The DUF3572 domain-containing protein poses a problem of mixed chemistry. Its helices offer a patch of alanine, leucine and isoleucine side chains, with several acidic residues and an arginine around it. A binder has to cover the greasy part without shutting those charges away from water or a partner.

The target sequence is: MLELRTLRRAPDIDAEAVAIDALAFIAGDQELLGRFLDLTGLRADEIRAAAGQPGFLVGVLDFVLAHEPTLVTFCQNTATEPEMIQIARDRLDGATAR

The starting nanobody, our first lead, is: QVQLVESGGALVQPGGSLRLSCAASGFISSTLASRWYRQAPGKEREWVAGIRSDSGSTKYEDSVKGRFTISRDDARNTVYLQMNSLKPEDTAVYYCAKNIWIGDVDLRLYWGQGTQVTVSS

The two are predicted to dock like this:
């Protein structure tokens, strides 16, 4: 008997796109953006440049994952399962090789 | 107001090639990332390929690796999907999506209306 229905464990996702959508989610919520800026020490006008830096997007997903109400709201808004956020984070972190 | 328009969808025989385009118009700002998705009849929309504008980094869904190539022309605010060795299972409406900066903080997601690709003998 073949185990055909378990040939594929993780869905194909664009982990970077998930992180970019999370950044957009944060930036579009004034309270959430304020907390993000406080935590990272960034000014609002530095976010665009920071998005080009290695490891920044991993940090965005870590911010979302660290606060369950934020994670739940983000997942509801994007129709994404919460476990997919952790998978995206880990995939993106592995891609930066640090 | 930014609009995305996909083009290049057609009917093609298996093994054929197509090049899809996604052009951005309206208020032009810095694109962060562009992605292609597809939706076959009765199926959920699935991610196909993505490109990062700052690094040029590309990523592909496993079933299209080696057959599809995403590329960009920043001067024209256009992203392309070159599709080679097309198979009947590639039949779908193809959508592009772009993350575009409006200023330093306002990052927005735009979708196009889609272009039909049909691979059939």
């Amino acid at each position: 008997m073949l185990e055909l229905r378990t040939l594929r464990r993780a869905p194909d996702i664009d982990a970077e796109a998930v992180a970019i959508d999370a950044l957009a989610f944060i930036a579009g919520d004034q309270e959430l953006l304020g907390r993000f800026l406080d935590l990272t020490g960034l000014r609002a006008d530095e976010i665009r440049a920071a998005a080009g830096q290695p490891g920044f997007l991993v940090g965005v997903l870590d911010f979302v994952l660290a606060h369950e109400p934020t994670l739940v709201t983000f997942c509801q808004n994007t129709a994404t399962e919460p476990e997919m956020i952790q998978i995206a984070r880990d995939r993106l972190d592995g891609a930066t090789a640090r | 107001q930014v609009q995305l328009v996909e083009s290049g969808g057609a009917l093609v025989q298996p093994g054929g090639s197509l090049r899809l385009s996604c052009a951005a118009s309206g208020f032009i700002s810095s694109t962060l990332a562009s992605r292609w998705y597809r939706q076959a009849p009765g199926k959920e929309r699935e991610w196909v390929a993505g490109i990062r504008s700052d690094s040029g980094s590309t990523k592909y869904e496993d079933s299209v690796k080696g057959r599809f190539t995403i590329s960009r022309d920043d001067a024209r605010n256009t992203v392309y999907l070159q599709m080679n060795s097309l198979k009947p299972e590639d039949t779908a409406v193809y959508y592009c999506a772009k993350n575009i900066w409006i200023g330093d903080v306002d990052l927005r997601l735009y979708w196009g209306q889609g272009t039909q690709v049909t691979v059939s003998s």

Residues are numbered sequentially along each chain, not by an antibody scheme. Every structure and outcome here is a computed view of the interface, and none has been measured in a lab.

## Variant 1: S30D and W101Q

The S30D and W101Q variant is predicted to bind far less strongly than the start. In the lead, binder Ser30 hydrogen-bonds to target Arg48, while Trp101 in the CDR3 loop lies against target Leu23, Ile47 and Arg48. The variant has no reliable predicted placement. Losing the broad aromatic ring is a plausible cause, though the swaps are not separated.

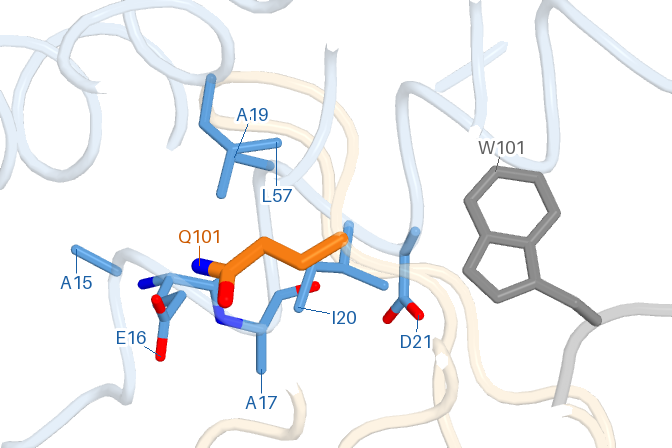
W101Q laid onto the earlier design's pose, with the old side chain gray, the new one orange and target residues including Ile20, Asp21 and Leu57 blue. Throughout, dashed lines are the polar contacts of just the one model drawn; the text follows the consensus of the predictions, so the two can differ.

## Variant 2: R52K and L107F

With R52K and L107F, binding is expected to be poorer. Arg52 in CDR2 forms a salt bridge with target Glu16 and hydrogen-bonds to the backbone of target Ala51. Leu107 in CDR3 covers target Leu23 and Ala24. The new contacts are uncertain, but lysine may not span both of arginine's partners, and phenylalanine may crowd the helix.

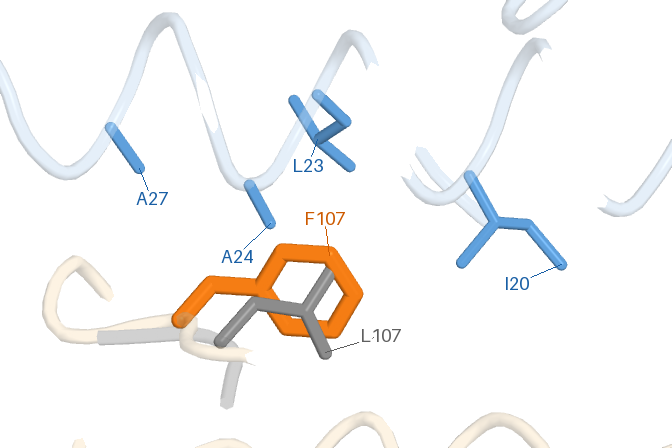
L107F with target Ile20, Leu23, Ala24 and Ala27.

## Variant 3: L32D

L32D seems to hurt predicted binding. Leu32 in CDR1 rests on target Ile20, and with aspartate there the nanobody finds no convincing position. The swap presumably replaces a hydrophobic contact with a charge that is costly to bury.

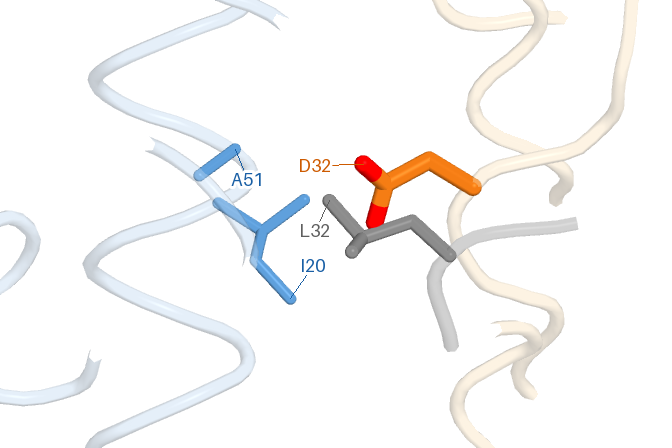
L32D with target Ile20 and Ala51.

## Variant 4: W101F and L107Y

W101F with L107Y is expected to weaken binding sharply. Both original CDR3 side chains touch target Leu23, and their replacements cannot be placed with confidence. Phenylalanine offers less surface than tryptophan, while tyrosine adds bulk and a hydroxyl at a nonpolar spot. Either could be responsible.

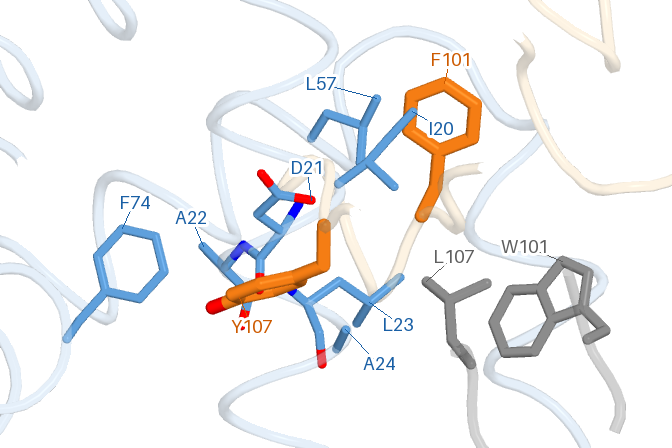
W101F and L107Y laid onto the earlier design's pose, with target residues including Ile20, Leu23 and Ala24.

## Variant 5: N99L and V105I

Combining N99L and V105I severely impairs modelled binding. In the lead's CDR3, Asn99 touches target Ile20 and hydrogen-bonds to target Asp21, while Val105 meets target Ala44. No trustworthy complex emerges. Leucine may sit badly beside the aspartate's charge, although the larger isoleucine could contribute too.

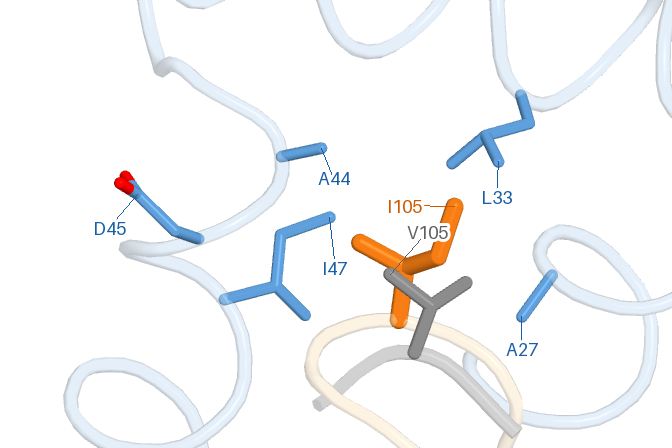
V105I with target residues including Ala44, Asp45 and Ile47.

## Variant 6: S30D and V105L

The S30D and V105L variant is predicted to bind about as strongly as the current lead, which stays. Binder Asp30 only grazes target Arg48, losing serine's hydrogen bond. Meanwhile binder Leu105 reaches target Ile47 as well as Ala44, and binder Leu32 picks up target Ala51. Gains and losses may cancel. Since S30D is tolerated here, W101Q becomes the likelier culprit in variant 1.

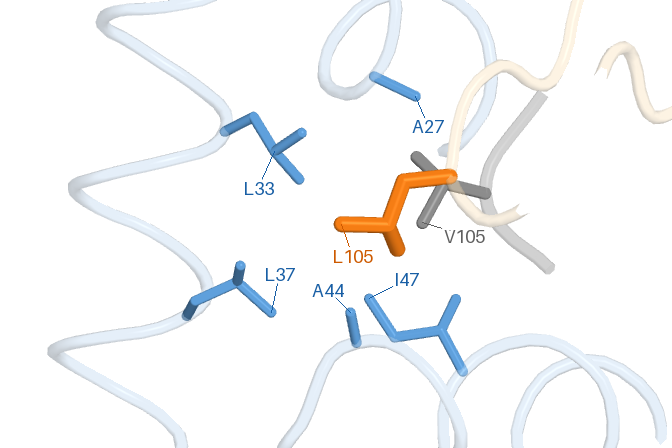
V105L with target residues including Leu33, Ala44 and Ile47.

## Variant 7: R35K and K59G

If R35K and K59G are made, binding is expected to suffer. Arg35 in CDR1 lies on target Ala17 and pairs with target Asp21, while Lys59 in CDR2 forms salt bridges with target Asp14 and Glu16. The new arrangement is unresolved, but shortening one positive side chain and removing another may leave these acids less well matched.

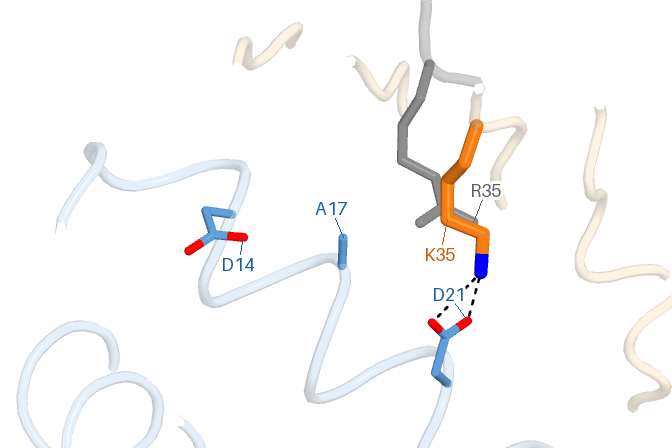
R35K with target Asp14, Ala17 and Asp21.

## Variant 8: G50V

G50V seems not to matter for predicted binding and is not kept. Gly50 in CDR2 just brushes target Asp14, and valine adds only a glancing approach to target Glu16. Elsewhere, binder Val105 gains contact with target Leu33, and binder Asn99 loses its hydrogen bond to target Asp21. Losing that bond alone may therefore not explain variant 5.

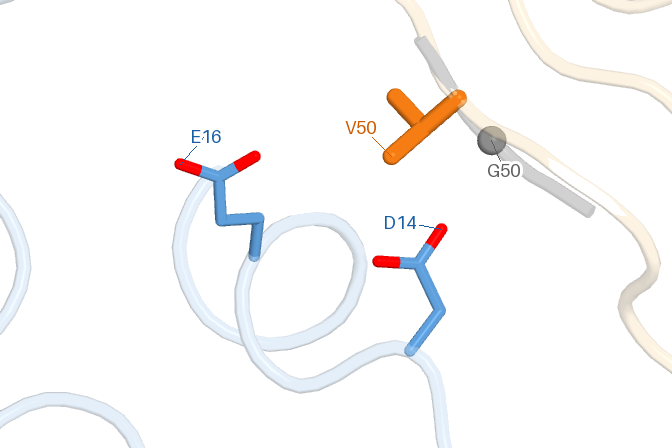
G50V with target Asp14 and Glu16.

## Variant 9: W101Y and L107I

W101Y with L107I is expected to weaken binding greatly. The lead's CDR3 packing around target Leu23 gives way to an uncertain fit. Both swaps look conservative, so exact shape may matter: tyrosine has a smaller ring than tryptophan, and isoleucine branches closer to the backbone than leucine.

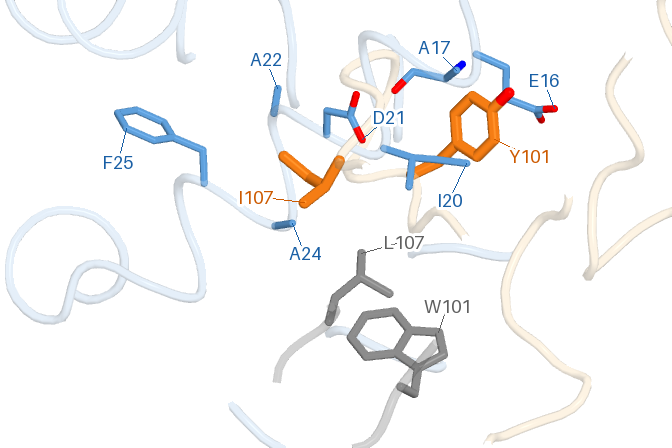
W101Y and L107I laid onto the earlier design's pose, with target residues including Ile20, Asp21 and Ala24.

## Variant 10: D54E and L107V

Pairing D54E with L107V impairs computed binding. Asp54 in CDR2 hardly reaches target Gly52, whereas binder Leu107 sits against target Leu23 and Ala24. The variant's contacts cannot be read reliably. Valine may be too short for that patch, but the longer glutamate cannot be ruled out.

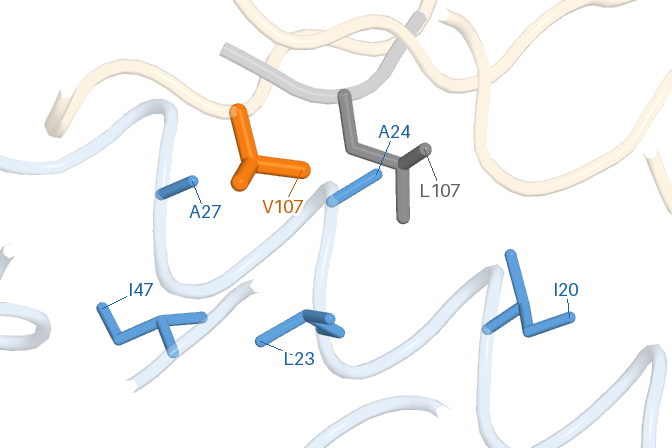
L107V with target residues including Ile20, Leu23 and Ala24.

## Variant 11: S30G and A33L

The S30G and A33L variant is predicted to bind more strongly. In CDR1, Ala33 scarcely meets target Ile20, but leucine packs against both Ala17 and Ile20 of the target, plausibly filling spare room. Binder Gly30 gives up the hydrogen bond to target Arg48, and the backbone of neighboring Ser29 makes one instead. Neither swap is tested alone, and both go into the new lead.

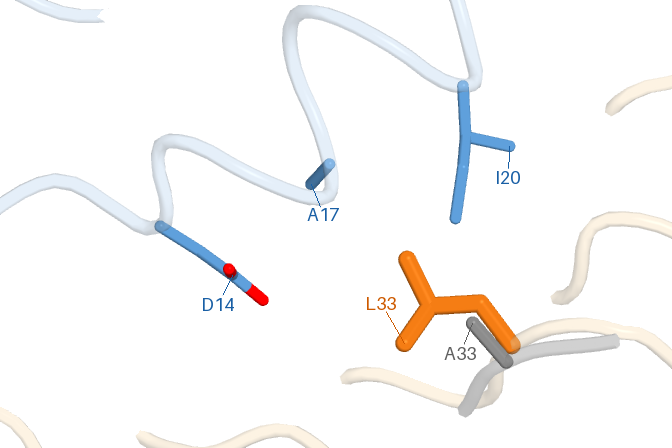
A33L with target Asp14, Ala17 and Ile20.

## Variant 12: S53G and K59N

With S53G and K59N added, binding is expected to be better. Both lie in CDR2, where position 53 has no lasting target contact before or after. Binder Asn59 loses lysine's salt bridge to target Glu16 and only skims target Asp14. The backbone of binder Gly103 regains a hydrogen bond to target Arg48 seen in the starting design. The contacts at the swapped positions do not explain the gain, but both swaps carry forward.

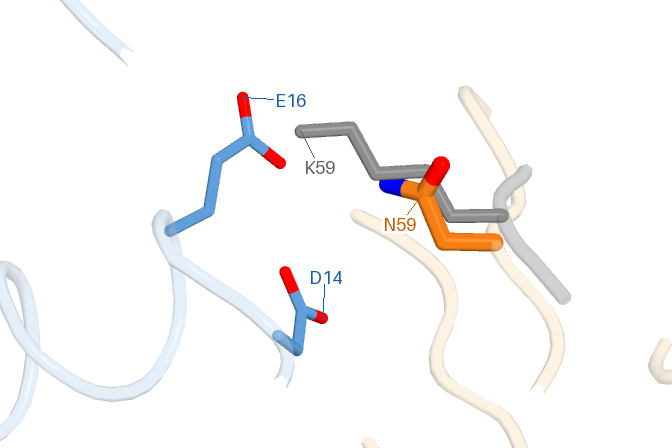
K59N with target Asp14 and Glu16.

## Variant 13: L33A and V105T

L33A with V105T seems to hurt predicted binding badly. Binder Ala33 loses leucine's packing against target Ala17 and Ile20. Binder Thr105 still meets target Ala44, but brings a hydroxyl to a nonpolar contact. Nearby in CDR3, Gly103 and Asp104 lose their backbone hydrogen bonds to target Arg48, and Asp104 comes away from target Asp45. Binder Leu32 gains target Ala51, apparently too little to compensate. Either swap, or both, could cause the drop.

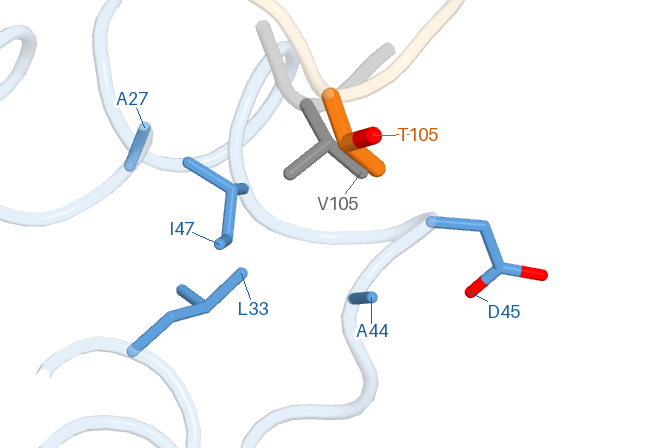
V105T with target residues including Ala44, Asp45 and Ile47.

## Variant 14: D106F

D106F is expected to improve binding. Asp106 in CDR3 has no consistent partner on the target, whereas phenylalanine settles against target Ala27. Alanine's small side chain leaves room for a ring to approach the helix, so the swap probably extends the hydrophobic interface. It joins the current lead.

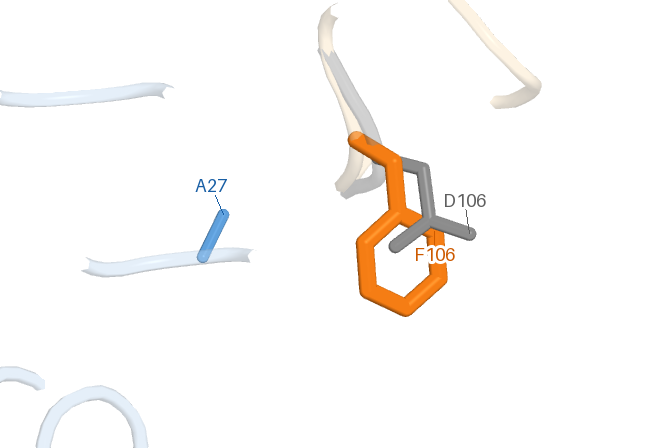
D106F with target Ala27.

## Variant 15: N59L and N99L

Together, N59L and N99L severely impair modelled binding. Binder Asn59 makes only marginal contact with target Glu16, while binder Asn99 engages target Ile20 and Asp21. The variant has no dependable bound structure. N99L is shared with variant 5, which suggests that leucine suits this partly polar spot poorly, though it is never tested alone.

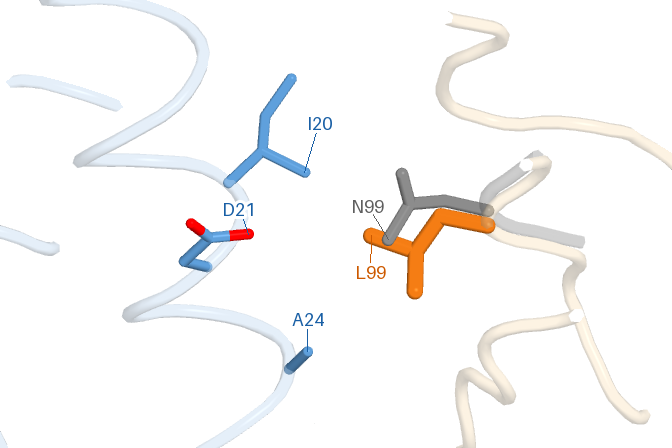
N99L with target Ile20, Asp21 and Ala24.

## Variant 16: D54I

The D54I variant is predicted to bind far less strongly than the current lead. Binder Asp54 only brushes target Ala51 and Gly52, yet isoleucine leaves the nanobody without a credible placement. Such faint contacts do not explain the loss. Aspartate may help shape CDR2, which would also fit the decline with glutamate in variant 10.

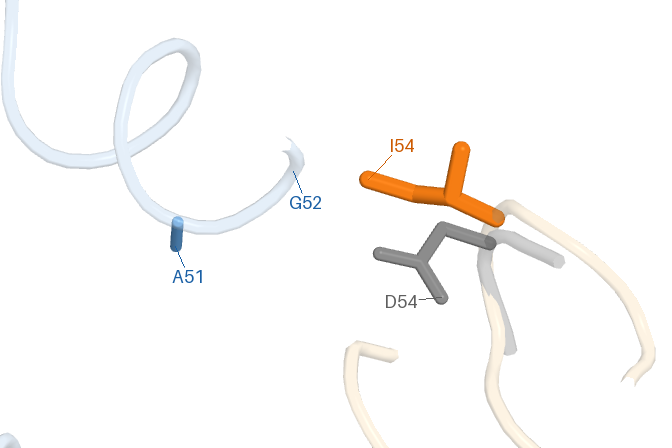
D54I with target Ala51 and Gly52.

## What this target wants

The best design is variant 14, which carries S30G, A33L, S53G, K59N and D106F. Its interface is modelled with confidence, and it is predicted to bind far better than the start.

Its sequence is: QVQLVESGGALVQPGGSLRLSCAASGFISGTLLSRWYRQAPGKEREWVAGIRGDSGSTNYEDSVKGRFTISRDDARNTVYLQMNSLKPEDTAVYYCAKNIWIGDVFLRLYWGQGTQVTVSS

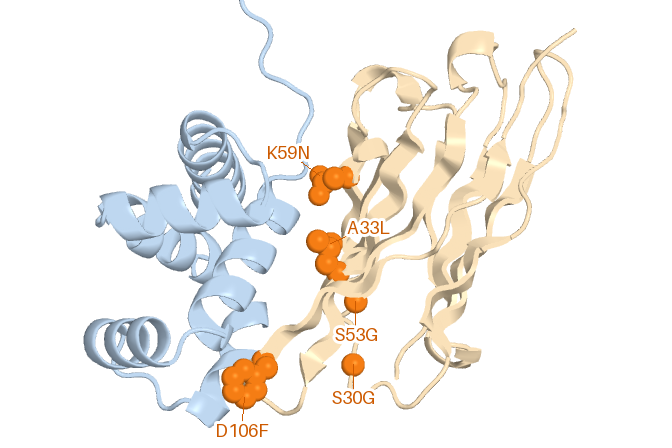
The whole final complex, with the target pale blue, the binder pale orange and side chains that differ from the start as orange spheres.

The predictions favor closely fitted hydrophobic cover for the helices. Binder Leu32 and Leu33 converge on target Ile20. In CDR3, Trp101 lies against target Ile47, Arg48 and Ala51, Val105 meets target Ala44, Phe106 covers target Ala27, and Leu107 covers target Leu23 and Ala24. Leucine also appears acceptable at binder position 105.

Around that patch, they favor partners for selected charges: binder Arg35 and Asn99 for target Asp21, binder Arg52 for target Glu16, and backbone groups of binder Ser29, Gly103 and Asp104 for target Arg48. Framework Trp47 rests on the target loop from Asp12 to Asp14, though no variant tests it. The salt bridge from binder Lys59 appears dispensable.

On the binder, the predictions argue most directly against aspartate at position 32 and isoleucine at 54. Paired swaps also caution against replacing Trp101 or Leu107, putting leucine at 99, trading the interface arginines for lysine, or shrinking Leu33 while making position 105 polar. The favored approach is to preserve those fitted side chains and add hydrophobic surface where the binder falls just short of a nonpolar stretch of helix.